# Mutating a nanobody against a tetratricopeptide repeat protein

The starting design is a nanobody (VHH) that sits with all three CDR loops against a mostly helical patch of a tetratricopeptide repeat protein from Chloroflexota, possibly one domain of a longer chain.

Target: MYDSNLTHEEREKFIRLCQAAQASVRAGNLTEARLYYRVAVQLHPYSSSVWLALAKIASTVADQQVALENVLSINPRHPEARQLLADLMTSGGSSPA

Starting nanobody: QVQLVESGGGLVQAGGSLRLSCAASERTPSILAMGWFRQAPGKEREFVAAIYWTTGRTDYADSVKGRFTISRDNNKNTISLQMNSLKPEDTAVYYCAAIRFSLDTRKAEEYEHWGQGTQVTVSS

Numbering runs sequentially along each chain, with no antibody scheme applied. In CDR1, L32 lies against the target's E69 and N70. CDR2 gathers around that same glutamate: Y52 packs on it, T55 hydrogen-bonds to it, and R57 forms a salt bridge with it while hydrogen-bonding to the target's Q65. Nearby, T54 rests on the target's L72 and P76. In CDR3, F101 covers the target's P45, Y46 and I74, S102 makes a backbone hydrogen bond to its N70, and L103 leans on its R38 and W51.

All structures and outcomes here are predictions, with no measured affinities behind them. Each design is made from, and compared with, the best one so far, which we call the baseline.

## L32I

L32I brings a large predicted loss. The binder's leucine lies against the target's E69 and N70, and with isoleucine the model cannot place the nanobody reliably. The two side chains are equally large and greasy, so the trouble may be shape, since isoleucine branches right beside the backbone.

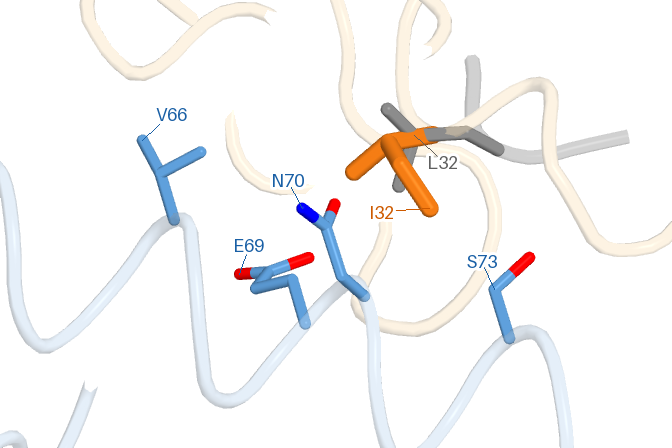
L32I near the target's V66, E69, N70 and S73, with the old side chain gray, the new one orange and target residues blue. The close-ups each come from a single predicted structure, whose polar contacts are dashed; the discussion ignores those that don't recur across predictions.

## L103M

With L103M, the design is predicted to bind worse. Leucine packs against the target's R38 and W51. Methionine keeps W51 but trades R38 for Y46, N70 and I74, and the nanobody adopts a different pose. The compact leucine may hold CDR3 in position better than a flexible chain does.

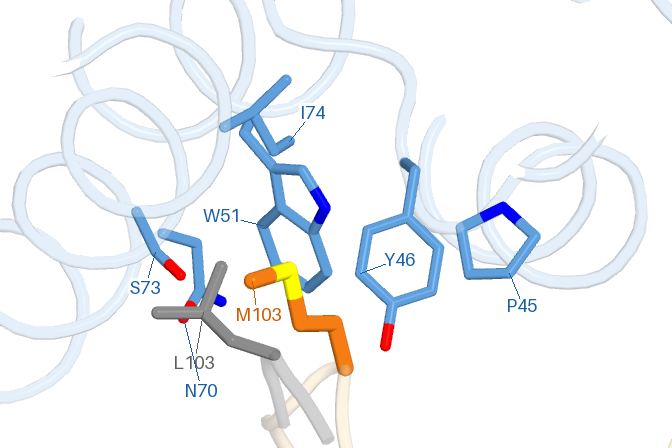
L103M by the target's Y46, W51, N70 and I74, with the old binder laid onto the new pose.

## S102G

S102G improves the modelled interface and enters the baseline. The binder's hydrogen bond to the target's N70 comes from the backbone, so it survives removal of the side chain. The contacts do not explain the gain, though glycine might let the loop settle with less strain.

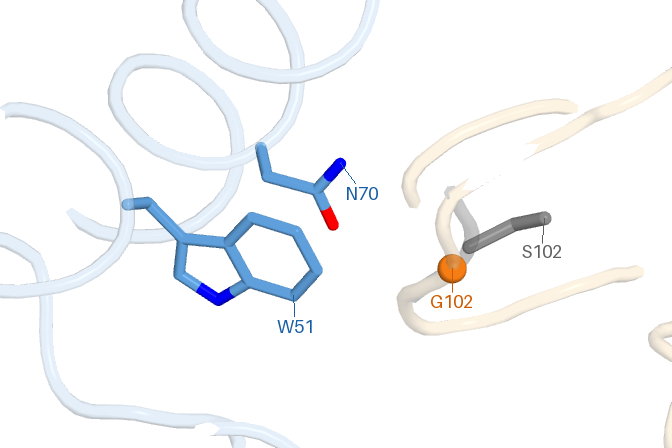
S102G beside the target's W51 and N70.

## S30V

The design carrying S30V is far less likely to bind, by the model. In the baseline this CDR1 serine touches the target's Y46, while the valine variant has no dependable pose. Valine would seem a reasonable neighbor for an aromatic ring, and the serine's contact offers no clear reason for the loss.

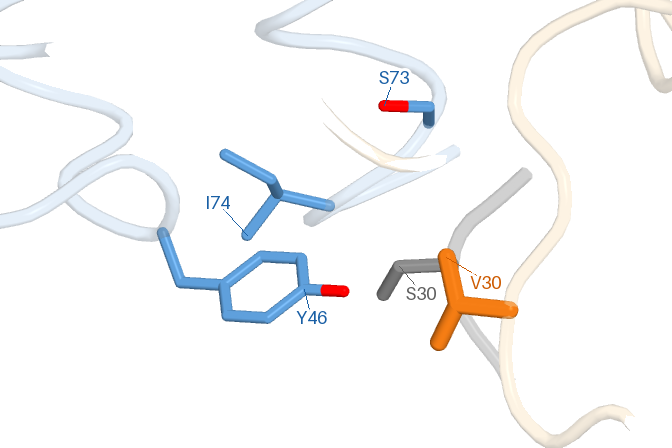
S30V near the target's Y46, S73 and I74, with the variant laid onto the baseline pose.

## T54S

T54S ranks lower. The binder's threonine rests on the target's L72 and P76, whereas the serine, in a changed pose, hydrogen-bonds to the target's Q42 through both backbone and side chain. Only a methyl group is removed, which suggests that this small nonpolar contact helps set the nanobody's position.

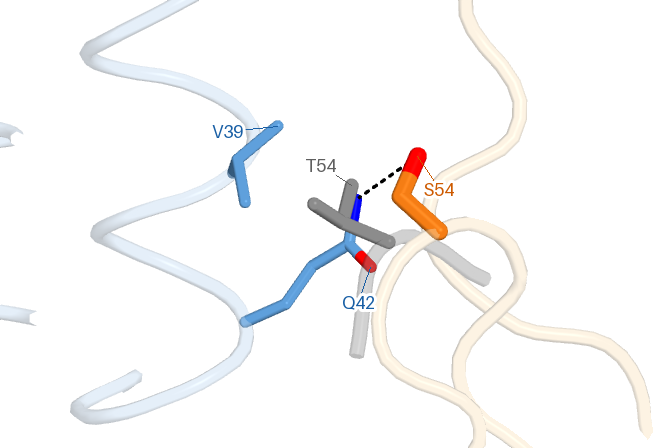
T54S by the target's V39 and Q42, with the old binder laid onto the new pose.

## L32I and G102Y

Together, L32I and G102Y are predicted to bind much worse. The baseline uses L32 to cover the target's E69 and N70, and the G102 backbone to bond to N70; the variant finds no convincing placement. Tyrosine might crowd the loop, but L32I was already very costly alone, so we learn little about position 102.

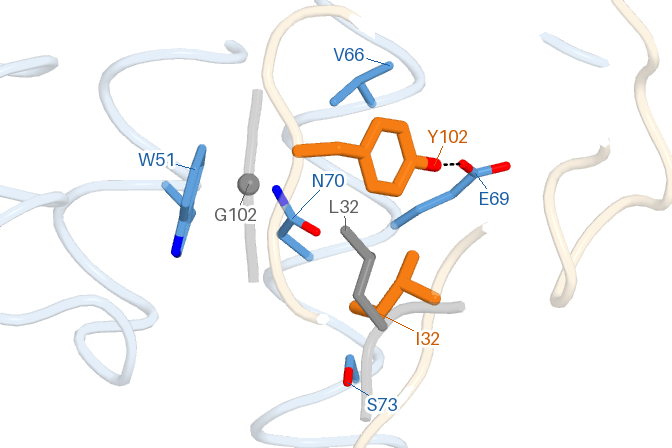
L32I and G102Y among the target's W51, V66, E69, N70 and S73.

## Y52K

The modelled interface deteriorates sharply with Y52K. The binder's tyrosine packs against the target's E69, and lysine could in principle pair with that acid, yet no reliable pose emerges. The ring's broad, rigid surface probably matters more here than an extra positive charge.

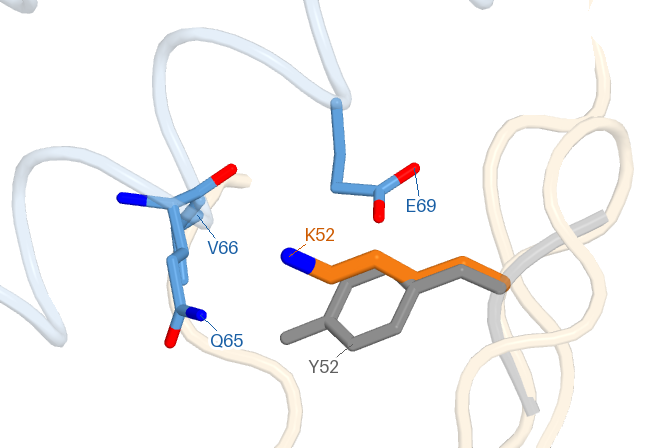
Y52K near the target's Q65, V66 and E69, with the variant laid onto the baseline pose.

## R57W and F101T

Combining R57W with F101T gives a heavy predicted loss. The binder gives up the arginine that bonds to the target's Q65 and E69, along with the phenyl ring that, in this baseline, covers the target's P45, Y46 and W51. The model no longer settles on a pose, and either mutation could be responsible.

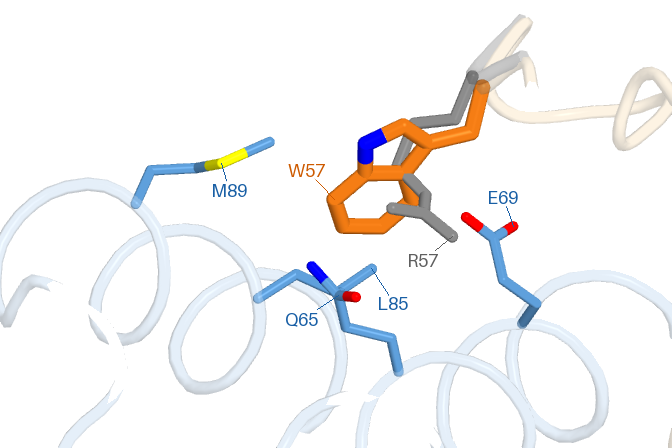
R57W near the target's Q65, E69, L85 and M89, with the variant laid onto the baseline pose.

## R57G

R57G on its own ranks far lower. Arginine supplies a hydrogen bond to the target's Q65 and a salt bridge to its E69, while glycine keeps no consistent contact. The binder's T54 also slips off the target's P76, so emptying position 57 appears to loosen the neighboring part of CDR2.

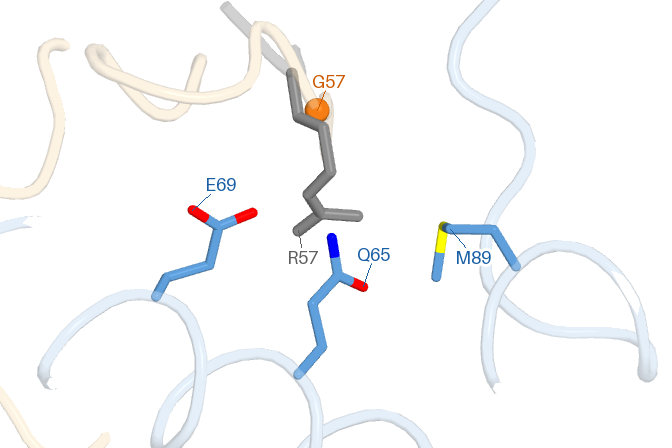
R57G beside the target's Q65, E69 and M89.

## I31T

I31T yields a predicted gain and joins S102G in the baseline. Both isoleucine and threonine merely graze the target's S73, so direct contact does not account for it. A smaller, more polar residue may simply suit the conformation of CDR1.

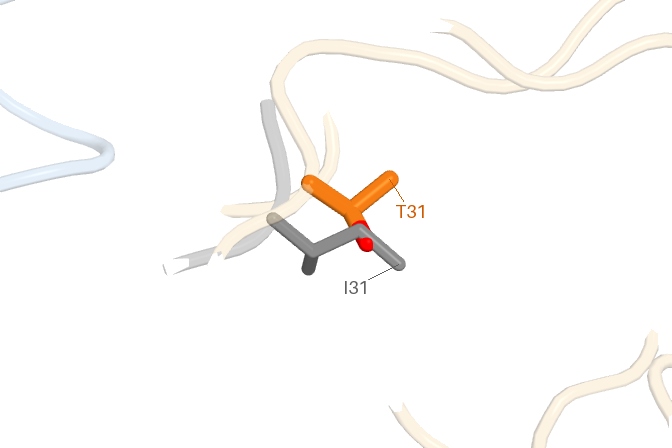
I31T, with no target residue close enough to be drawn.

## R100M

With R100M, binding becomes much less likely by the model. This CDR3 arginine hydrogen-bonds to the target's Y46, and the methionine variant cannot be positioned with confidence. Methionine keeps a long aliphatic chain, which points to the charged, hydrogen-bonding tip as the useful part, whether for touching the target or for organizing the loop.

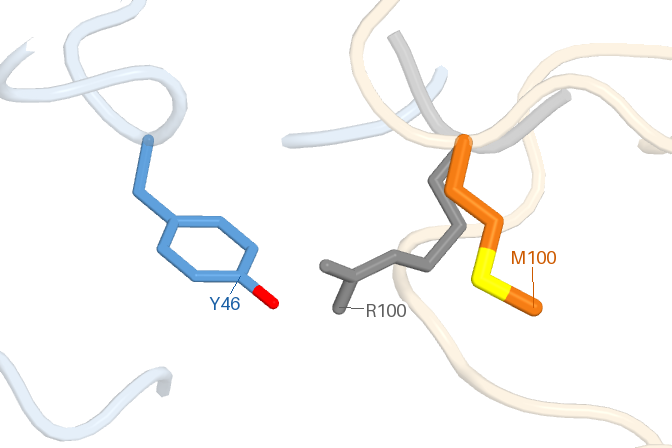
R100M near the target's Y46, with the variant laid onto the baseline pose.

## L32V and Y52H

The pair L32V and Y52H is predicted to bind far worse. Both original binder residues press on the target's E69, with L32 also reaching N70, and the smaller replacements leave the pose undetermined. Thinner packing around the glutamate is a plausible cause, though we cannot divide the blame.

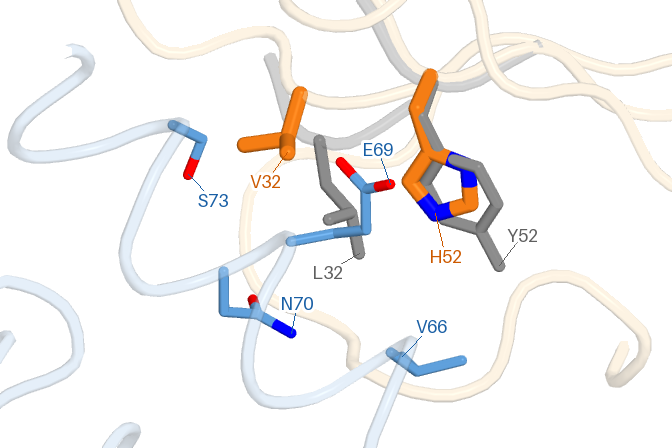
L32V and Y52H near the target's V66, E69, N70 and S73, with the variant laid onto the baseline pose.

## F101I

F101I sends the design far down the ranking. Isoleucine retains phenylalanine's contacts with the target's P45, Y46 and I74 and adds W51 and N70, while the binder's R100 gains packing on Y46 and a backbone hydrogen bond to S73. However, the binder's T54 leaves the target's P76, and L103 leaves R38. A flat ring may seat the whole interface better, and touching more residues evidently need not mean a better fit.

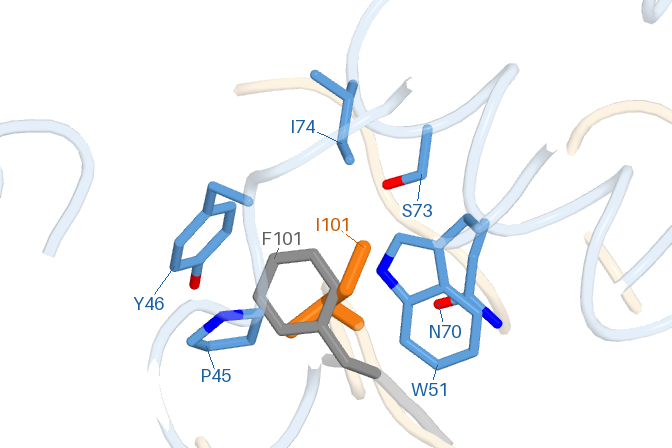
F101I among the target's P45, Y46, W51, N70, S73 and I74.

## R57L

R57L causes a steep predicted loss. In the current baseline, the binder's arginine lies along the target's Q65 and M89 and pairs with E69. With leucine there is no trustworthy pose. It gives up the salt bridge and may be too short to make worthwhile nonpolar contacts instead.

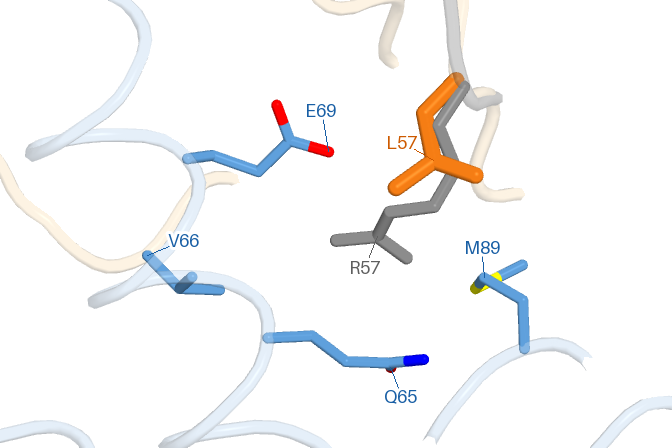
R57L near the target's Q65, V66, E69 and M89, with the variant laid onto the baseline pose.

## S30V and R57Y

With S30V and R57Y, the design is predicted to bind better, and both mutations pass into the baseline. At binder position 30, serine touches the target's Y2 and hydrogen-bonds to the S73 backbone, whereas valine packs on Y46 and S73. At position 57, tyrosine gives up Q65 and the E69 salt bridge, keeps M89, and spreads onto the target's L85, S95 and P96.

The salt bridge is therefore dispensable in this setting, perhaps because the ring covers a largely nonpolar surface that glycine and leucine cannot span. Still, R57Y is never tested alone, and S30V was very costly before I31T was present, so the credit belongs to the pair on this background.

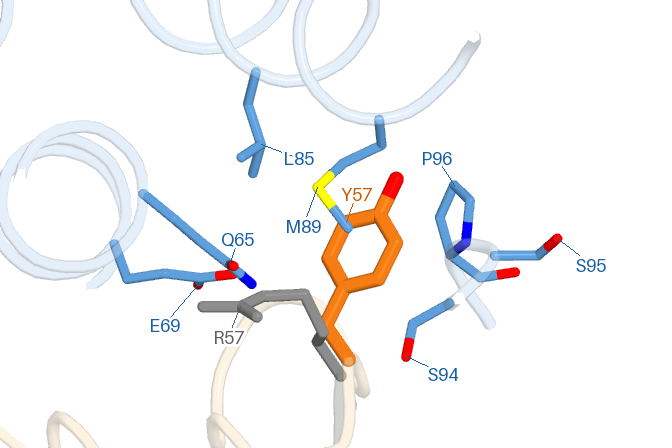
R57Y among the target's Q65, E69, L85, M89, S94, S95 and P96.

## L103Y

The modelled interface deteriorates with L103Y. Tyrosine keeps the leucine's contacts with the target's R38 and W51, reaches V41, and hydrogen-bonds to the R38 backbone. These additions do not explain a loss, although the larger ring may fit awkwardly or pay a price for burying its hydroxyl.

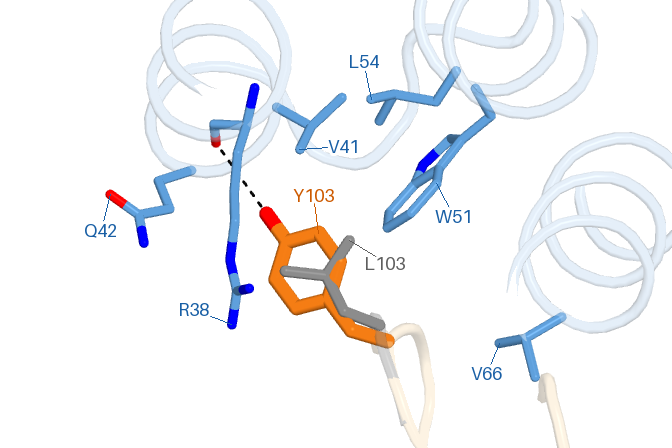
L103Y by the target's R38, V41, Q42, W51, L54 and V66.

## F101W and L103Y

F101W with L103Y ranks about level with the baseline, which stays unchanged. Tryptophan keeps the target's P45, Y46 and W51, exchanging I74 for Q42. The binder's Y103 makes the same contacts as in the previous design and adds a hydrogen bond to Q42. Since L103Y alone ranks lower, tryptophan seems to offset its cost, consistent with a preference for an aromatic residue at 101.

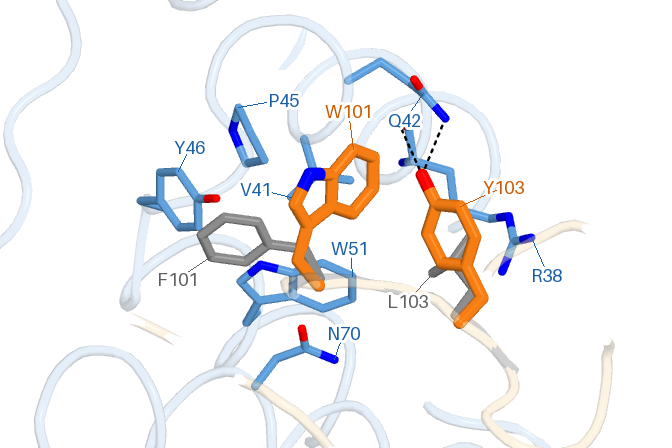
F101W and L103Y among the target's R38, V41, Q42, P45, Y46, W51 and N70.

## V30Q and L32M

V30Q and L32M together make binding far less likely, by the model. The binder's valine packs on the target's Y46 and S73, but glutamine only brushes S73. Methionine at 32 holds the target's E69 and loses N70. Both flexible replacements seem to leave CDR1 less snug, though their effects cannot be separated.

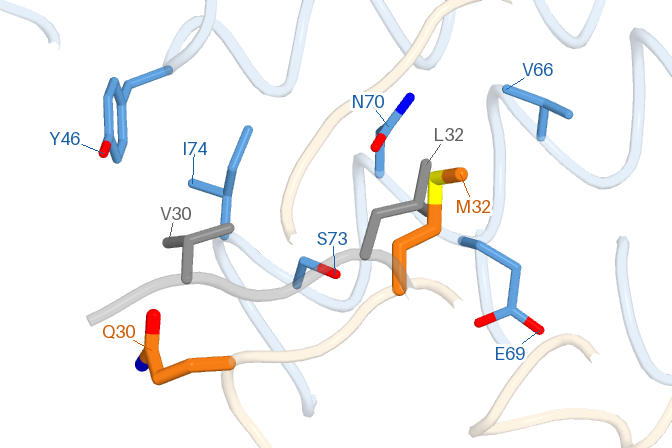
V30Q and L32M near the target's Y46, V66, E69, N70, S73 and I74.

## T55R

T55R produces a large predicted loss. The binder's threonine packs and hydrogen-bonds against the target's E69, while arginine, despite its complementary charge, makes only glancing contact with E69 and L85. The binder's V30 loses Y46 and its T54 loses L72 and P76, although Y52 picks up the target's V66 and F101 its N70. The long side chain probably cannot fit where threonine sits and shifts the surrounding loops.

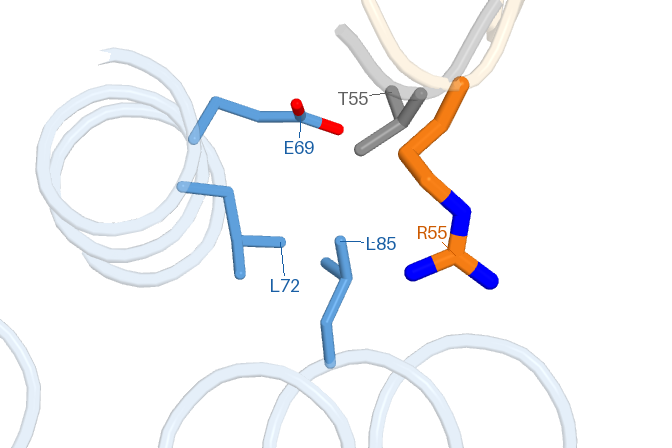
T55R beside the target's E69, L72 and L85.

## The best design

The best design carries S30V, I31T, R57Y and S102G. It ranks far above the start and has a confidently predicted interface, which includes a backbone hydrogen bond from the binder's T58 to the target's S94.

Final nanobody: QVQLVESGGGLVQAGGSLRLSCAASERTPVTLAMGWFRQAPGKEREFVAAIYWTTGYTDYADSVKGRFTISRDNNKNTISLQMNSLKPEDTAVYYCAAIRFGLDTRKAEEYEHWGQGTQVTVSS

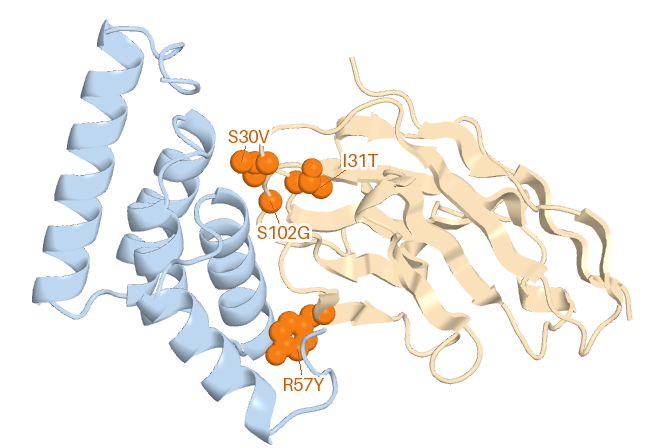
The final complex, with the target pale blue, the binder pale orange and the side chains that differ from the start shown as orange spheres.

## What this target wants from a binder

The predictions favor close, well-shaped packing around the target's E69 and N70: leucine at binder position 32, tyrosine at 52, and threonine at 55 to hydrogen-bond to the glutamate. Threonine at 54 holds the adjoining L72 and P76. Glycine is preferred to serine at 102, where the backbone makes the bond to N70.

On the target's P45, Y46, W51 and I74, the model favors an aromatic ring at binder position 101, flanked by arginine at 100 and a compact leucine at 103 against R38 and W51. Position 57 appears to need reach, either arginine pairing with E69 or, in the best design, tyrosine lying across L85, M89, S95 and P96. That tyrosine comes with valine at 30, which packs on the target's Y46 and S73, and with threonine at 31.

The predictions argue against putting positive charge at 52 or 55 merely because E69 is close, and against glycine or leucine at 57 and isoleucine at 101. They also discourage treating L32I or T54S as harmless swaps: on this surface, moving or removing a single methyl group can unsettle the modelled pose.